# Substitutions in a minibinder against a biotin carboxyl carrier protein

The target is the biotin carboxyl carrier protein subunit of acetyl-CoA carboxylase from a Deltaproteobacteria bacterium, possibly a single domain of it.

Target sequence: MGADRHAWRGRNQAQRDRRRAADGRRRLSIEVEAQITGKVWKIETSPGDAVEEDDVLLIIESMKMEIPVEAPEAGRVSELRVAEGQSVEEGDVLVVLET

Starting minibinder, 94 residues: MEEYIREAIRLIESAKGLSEREKELLIRYLRFLYSEAAKHDVDEEMRDDVADFLRSIARRLRAAGGDAKPARRLYRRIMIFIAKFLAAIREASQ

Here is the predicted structure of the unmutated complex.
């Protein structure tokens, strides 16, 4: 290791170690739930997609209305728990986001 | 109650954060909700809940001031409320 790899290297190693321990306190994923019972009409995202807060993830049809389900915060789609045409109930997990 | 829905519709029509299609859908669904509530003679608690919601729509649309993000969030909240109210009316009618 040359001196050019710097004093910040030691400081960064300590921060990485603290970050690993502290990351257990941070929310690492968000389960996006259905807010209403209905049927999945259209899925607008795929696993791996980066999304911003309020981006539409999928659309539920309920009472003849097309109701968008949106990202509650920025993240990346890690999992789709539903498919188009699937019936869902309020509280069902639809999408998992990694933040 | 009719006064509150007319005010909500007026504010939706002038909202800059909603597309013309979104405005059309909201107004159609609000009119449908009002019609279903009258048709099924919903109780006073439901009427009060609808009135409170309509007043909240007006207040929030005025506060959004044409900003697209707050208006779009309100669009979805209105849609969810309407759908839940319609489901409640249907359940009570069975």
């Amino acid at each position: 290791m040359g001196a050019d790899r710097h004093a910040w290297r030691g400081r960064n190693q300590a921060q990485r170690d603290r970050r690993r321990a502290a990351d257990g306190r941070r929310r690492l994923s968000i389960e996006v739930e259905a807010q209403i019972t209905g049927k999945v009409w259209k899925i607008e995202t795929s696993p791996g997609d980066a999304v911003e807060e309020d981006d539409v993830l999928l659309i539920i049809e309920s009472m003849k209305m097309e109701i968008p389900v949106e990202a509650p915060e920025a993240g990346r789609v890690s999992e789709l728990r539903v498919a188009e045409g699937q019936s869902v109930e309020e509280g069902d997990v639809l999408v998992v986001l990694e933040t | 109650m009719e006064e509150y829905i007319r005010e909500a519709i007026r504010l939706i029509e002038s909202a800059k954060g909603l597309s013309e299609r979104e405005k059309e859908l909201l107004i159609r669904y609000l009119r449908f909700l009002y019609s279903e509530a009258a048709k099924h003679d919903v109780d006073e608690e439901m009427r009060d809940d609808v009135a409170d919601f309509l007043r909240s729509i007006a207040r929030r649309l005025r506060a959004a001031g044409g900003d697209a993000k707050p208006a779009r969030r309100l669009y979805r909240r209105i849609m969810i409320f309407i759908a839940k109210f319609l489901a409640a009316i249907r359940e009570a009618s069975q």

The site combines hydrophobic target residues (I36, M63, M65, I67, P68) with acidic ones (E53, D54, E70, E90), initially engaged mainly by binder helix 4. All structures and changes in binding are computed, not measured. Each round modifies the best design so far, the incumbent, and is compared with it. Substitutions always refer to the binder.

## 1. Y29Q+R90K

Y29 in helix 2 rests against target M65, and R90 in helix 4 against target M63. The predicted effect on binding is neutral, and the incumbent stays. The pose shifts, Q29 only grazes M65, and K90 has no stable contact, suggesting that neither original contact is essential.

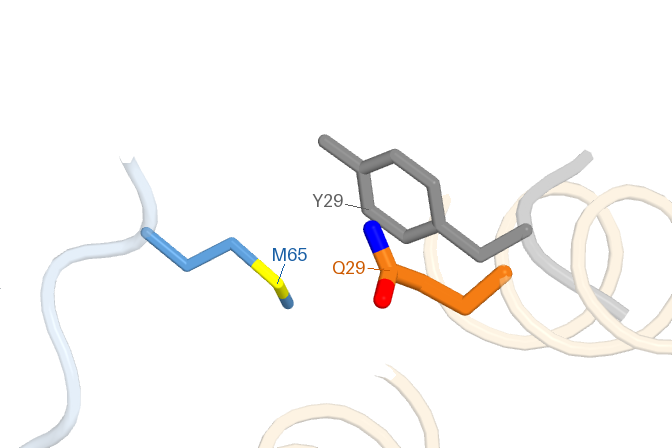
Y29Q near target M65, with the old side chain gray, the new one orange and target residues blue. In every panel, a dashed line is a polar contact in that particular model; a bond that most other predictions lack is treated as absent in the text.

## 2. Y4F+M79A+F85Y

M79 in helix 4 contacts target M65, while Y4 and F85 have no steady partner. The computed verdict is a loss of binding. No reliable pose emerges, so contacts cannot identify the cause.

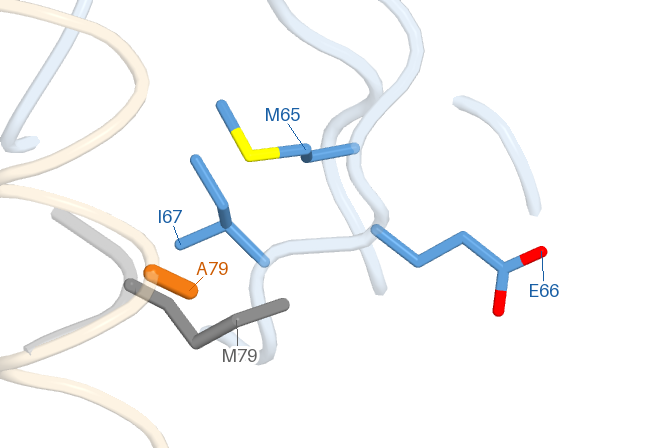
M79A beside target M65, E66 and I67.

## 3. A83G+R90V

A83 lightly touches target I36, S62, M63, M65 and I67, and R90 meets M63. Following these substitutions, predicted binding is reduced. The pose is uncertain, although glycine and β-branched valine may both destabilize helix 4.

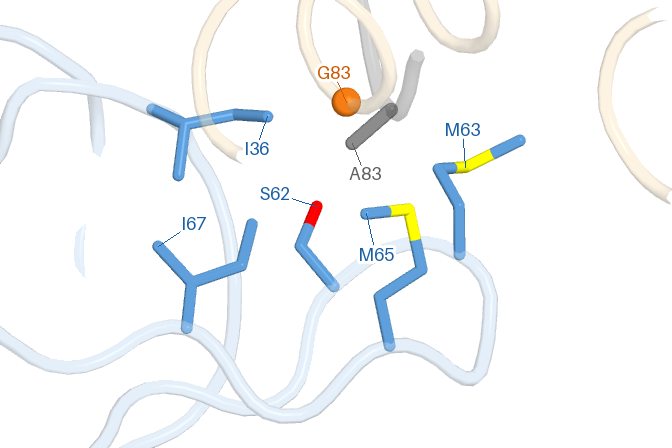
A83G among target I36, S62, M63, M65 and I67.

## 4. R10G+D41G+A87M

A87 in helix 4 contacts target M63, whereas R10 (helix 1) and D41 (a loop) make no lasting contact. With these substitutions, engagement is expected to improve, and all three are carried forward. M87 reaches target I36 and T37 as well as M63, and binder M79 gains target P68. The longer side chain plausibly buries more hydrophobic surface, though its contribution is not isolated.

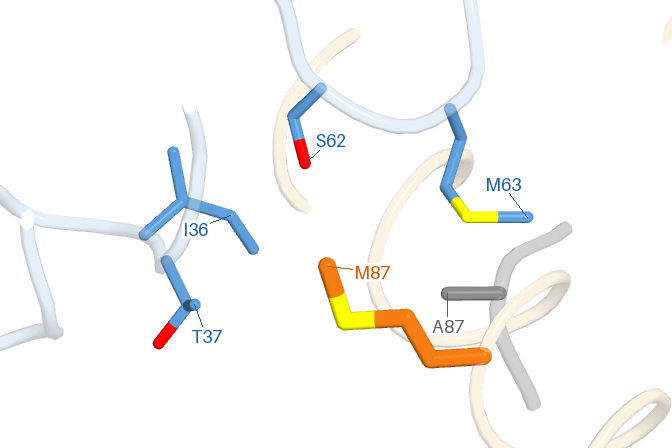
A87M with target I36, T37, S62 and M63.

## 5. R76M+M79Q+E91R

R76 in helix 4 hydrogen-bonds to target Q35 and forms a salt bridge with E70. Binder M79 covers target M65, I67 and P68, while E91 has no steady partner. In the modelled complex, this variant lowers affinity. M76 touches E70 without pairing with its charge, and Q79 retains only M65. The shifted pose links binder R72 to E70 but separates binder A83 from target M63, apparently a poor exchange.

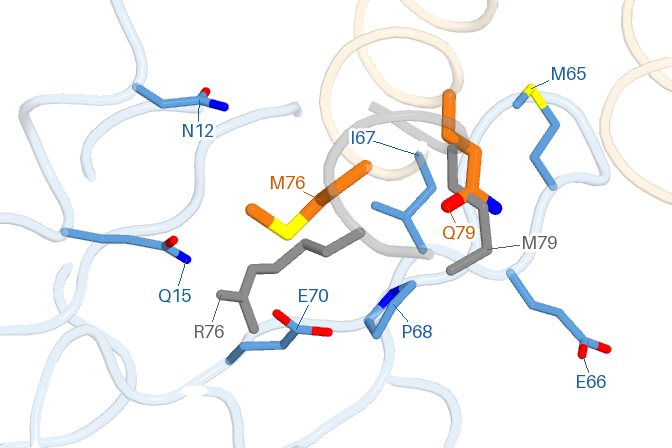
R76M+M79Q near target M65, I67, P68 and E70.

## 6. K84Q+E91R

K84 in helix 4 lies against target I36 and pairs with target E90, while binder E91 remains unengaged. The predicted effect is unfavorable for binding. Q84 keeps I36 and hydrogen-bonds to the target Q35 backbone, but the pose moves and binder M79 leaves target P68. Losing the E90 salt bridge is a likely contributor.

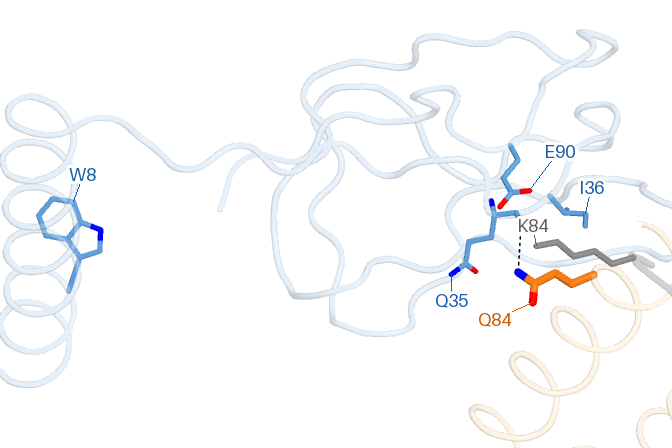
K84Q with target Q35, I36 and E90.

## 7. K69L+I80Q

In helix 4, K69 brushes target E53 and D54, and I80 sits against target Q35. The prediction for this pair is a loss of binding. No dependable pose is available, but removing a positive charge near acids or making an interface position polar could each be costly.

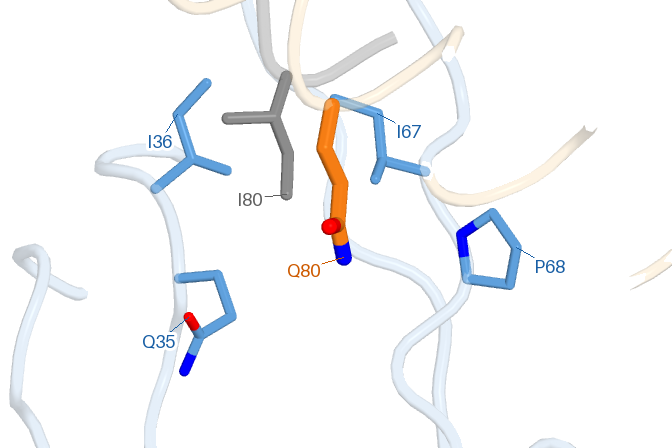
I80Q near target Q35, I36, I67 and P68.

## 8. M79K+A88L

M79 spans target M65, I67 and P68, and A88 touches target W8. After these substitutions, computed binding is weaker. In a shifted pose, K79 hydrogen-bonds to the target E66 backbone but keeps only I67 of its former partners, and L88 has no stable contact. A charge probably suits this hydrophobic patch poorly.

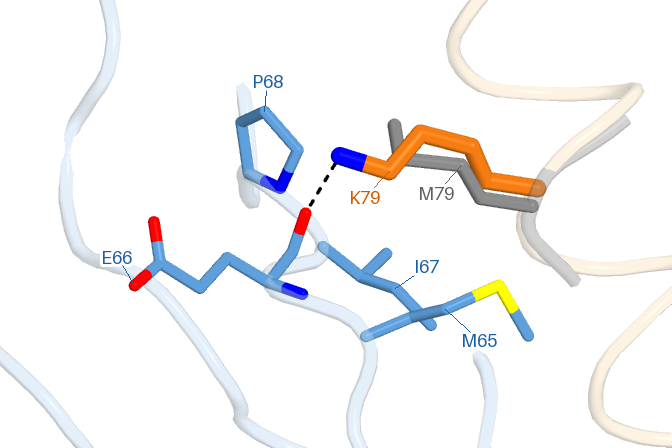
M79K beside target M65, E66, I67 and P68.

## 9. Y29M+M79A

Y29 and M79 both contact target M65, with M79 extending to I67 and P68. If the binder takes on this pair, its predicted engagement is greatly enhanced, and the variant becomes the incumbent. A79 retains M65, which M29 only skims. The binder repositions so that its R72 pairs with target E70, contacts V56 and hydrogen-bonds to the D54 backbone. Reduced bulk may permit this fit, but M79A also appears in the round 2 loss, so any benefit seems to depend on context.

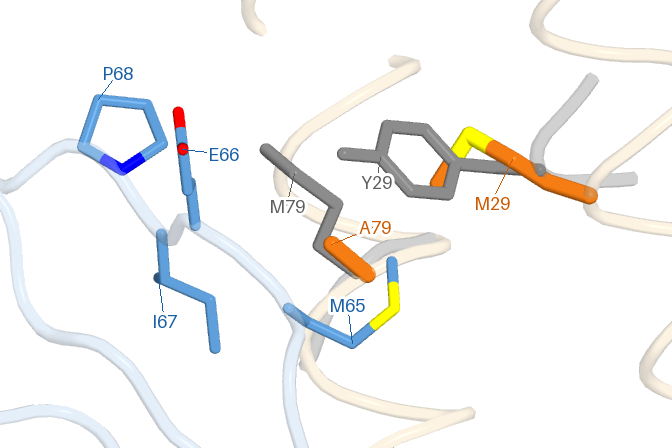
Y29M+M79A near target M65, E66, I67 and P68.

## 10. R73K+R76Q+L86Y

Along helix 4, R73 pairs with target E53 and D54, R76 engages target P68 and E70, and L86 touches target M63. This variant sharply reduces modelled affinity. K73 bridges D54 and E70, Q76 hydrogen-bonds to target Q35 and the P68 backbone, and Y86 keeps M63. Binder positions 72 and 76 both lose their E70 salt bridges, and R72 its backbone hydrogen bond, which may explain the decline.

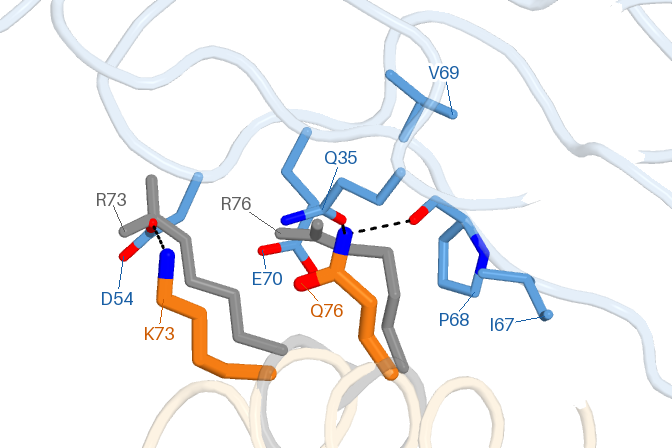
R73K+R76Q with target Q35, D54, P68 and E70.

## 11. R72H+I80D

R72 in helix 4 engages target D54, V56, P68 and E70, while I80 contacts target Q35 and I67. The computed effect on binding is strongly unfavorable. Without a reliable pose the cause is uncertain, but aspartate would bring negative charge to a hydrophobic contact within an acidic site.

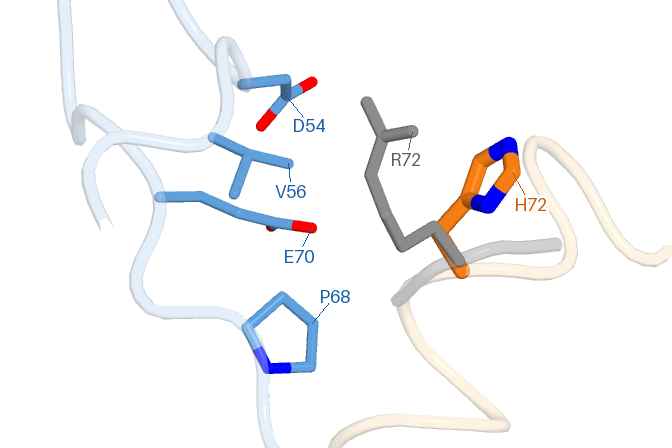
R72H overlaid on the incumbent's pose near target D54, V56, P68 and E70.

## 12. A79K+M87N

A79 touches target M65, and M87 covers target I36, T37 and M63. The predicted result is a large loss of binding. No pose is well defined, though both substitutions plausibly replace hydrophobic packing with groups that are costly to bury.

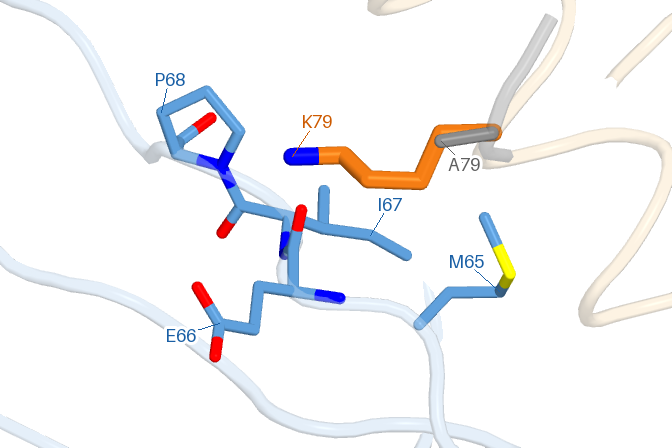
A79K overlaid on the incumbent's pose beside target M65, E66, I67 and P68.

## 13. K84R+L86V

K84 engages target I36, E90 and the Q35 backbone, while L86 rests on target M63. Following these substitutions, predicted binding falls steeply. Both new residues keep those contacts, so local interactions do not explain the result. Elsewhere, binder A79 gains target I67, but binder R72, R73 and R76 lose target V56, E53 and P68, respectively.

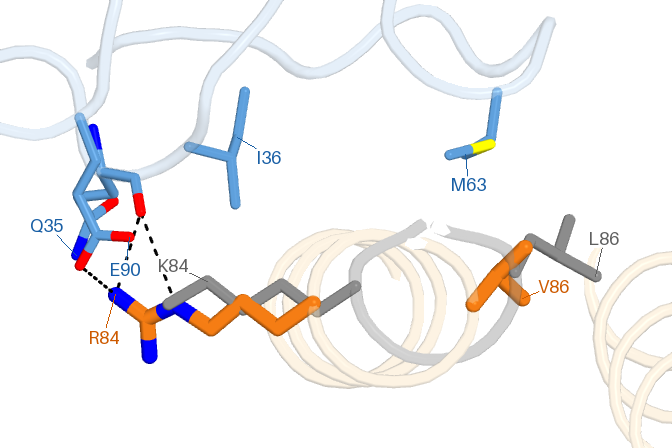
K84R+L86V with target Q35, I36, M63 and E90.

## 14. R72I+R76Y+L86V

R72 and R76 both form salt bridges with target E70, and L86 contacts target M63. With this set, engagement is expected to be severely impaired. The binder cannot be placed with confidence, and removing both positive partners of E70 is one possible cause.

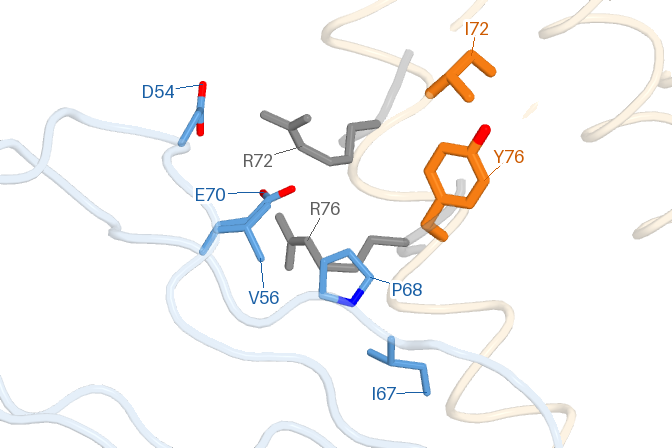
R72I+R76Y overlaid on the incumbent's pose near target D54, V56, P68 and E70.

## 15. A79L+I80V

A79 meets target M65, and I80 lies against target Q35 and I67. In the modelled complex, the variant greatly reduces affinity. L79 reaches M65 and I67, but V80 nearly loses its partners. As the pose shifts, binder A83 gains target I36, while R72 loses its D54 and V56 contacts and its E70 salt bridge. Redistributed bulk may displace the helix.

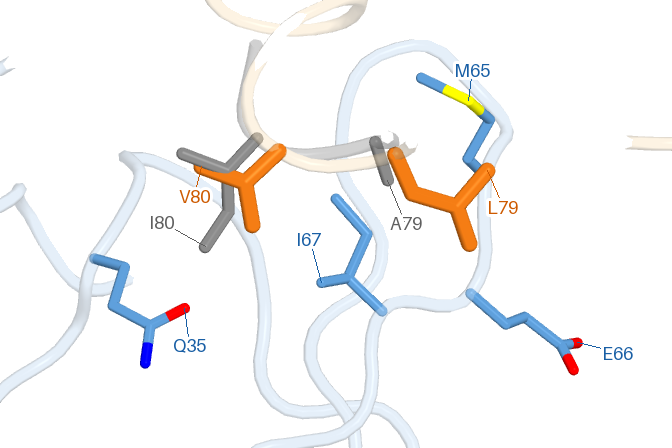
A79L+I80V with target Q35, M65, E66 and I67.

## 16. H40G+R72Q

Loop residue H40 has no steady partner, whereas R72 engages target D54, V56, P68 and E70. The predicted effect is favorable for binding, and both substitutions are kept. Q72 retains only P68, and binder A79, A83 and L86 lose target M65, S62 and M63, respectively. Helix 3, however, gains contacts: D48 pairs with target K64, A51 leans on K64, and L54 meets M65. This broader interface may outweigh the losses, though neither substitution can be credited alone.

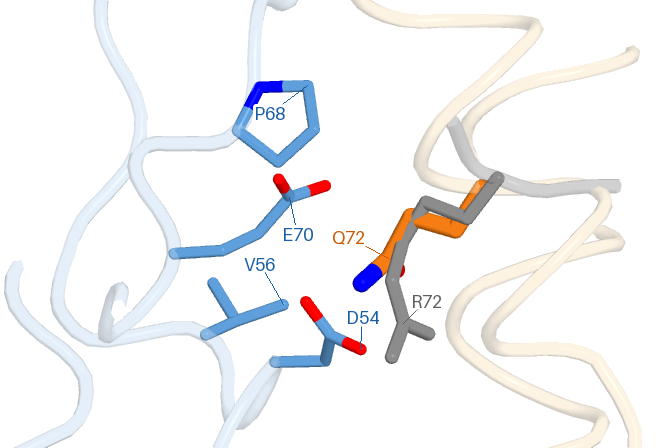
R72Q near target D54, V56, P68 and E70.

## What the predictions favor

The best design carries R10G+Y29M+H40G+D41G+R72Q+M79A+A87M. It has a confidently modelled interface and is predicted to bind far better than the starting design.

Final sequence: MEEYIREAIGLIESAKGLSEREKELLIRMLRFLYSEAAKGGVDEEMRDDVADFLRSIARRLRAAGGDAKPAQRLYRRIAIFIAKFLMAIREASQ

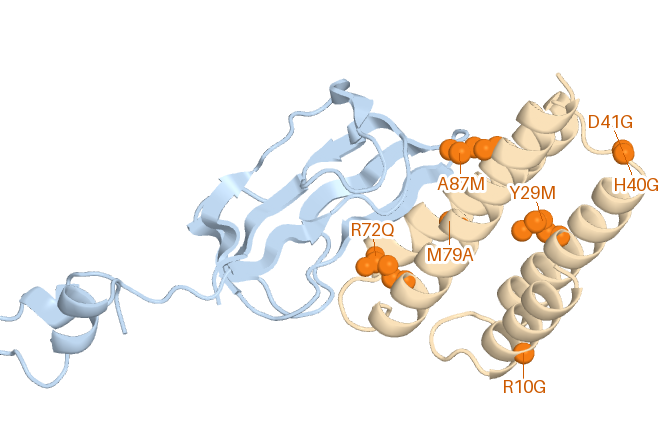
The final complex, with the target pale blue, the binder pale orange and substituted side chains as orange spheres.

The predictions favor a hydrophobic face on binder helix 4: I80 against target Q35 and I67, I82 and a small A83 against M65, and a long M87 across I36 and M63. Alanine suits position 79 in the context that includes M29.

Charged binder residues surround this face, with K69, R73, R76 and K84 pairing with target D55, D54, E70 and E90, respectively. Helix 3 adds D48 against target K64, and R59 and R62 against target E66. Position 72 need not be charged.

Because substitutions are tested together, individual preferences remain inferences. The predictions disfavor variants with polar or charged residues at 79, 80 or 87, glycine at 83, or replacements of R76, K84 or L86, even conservative ones.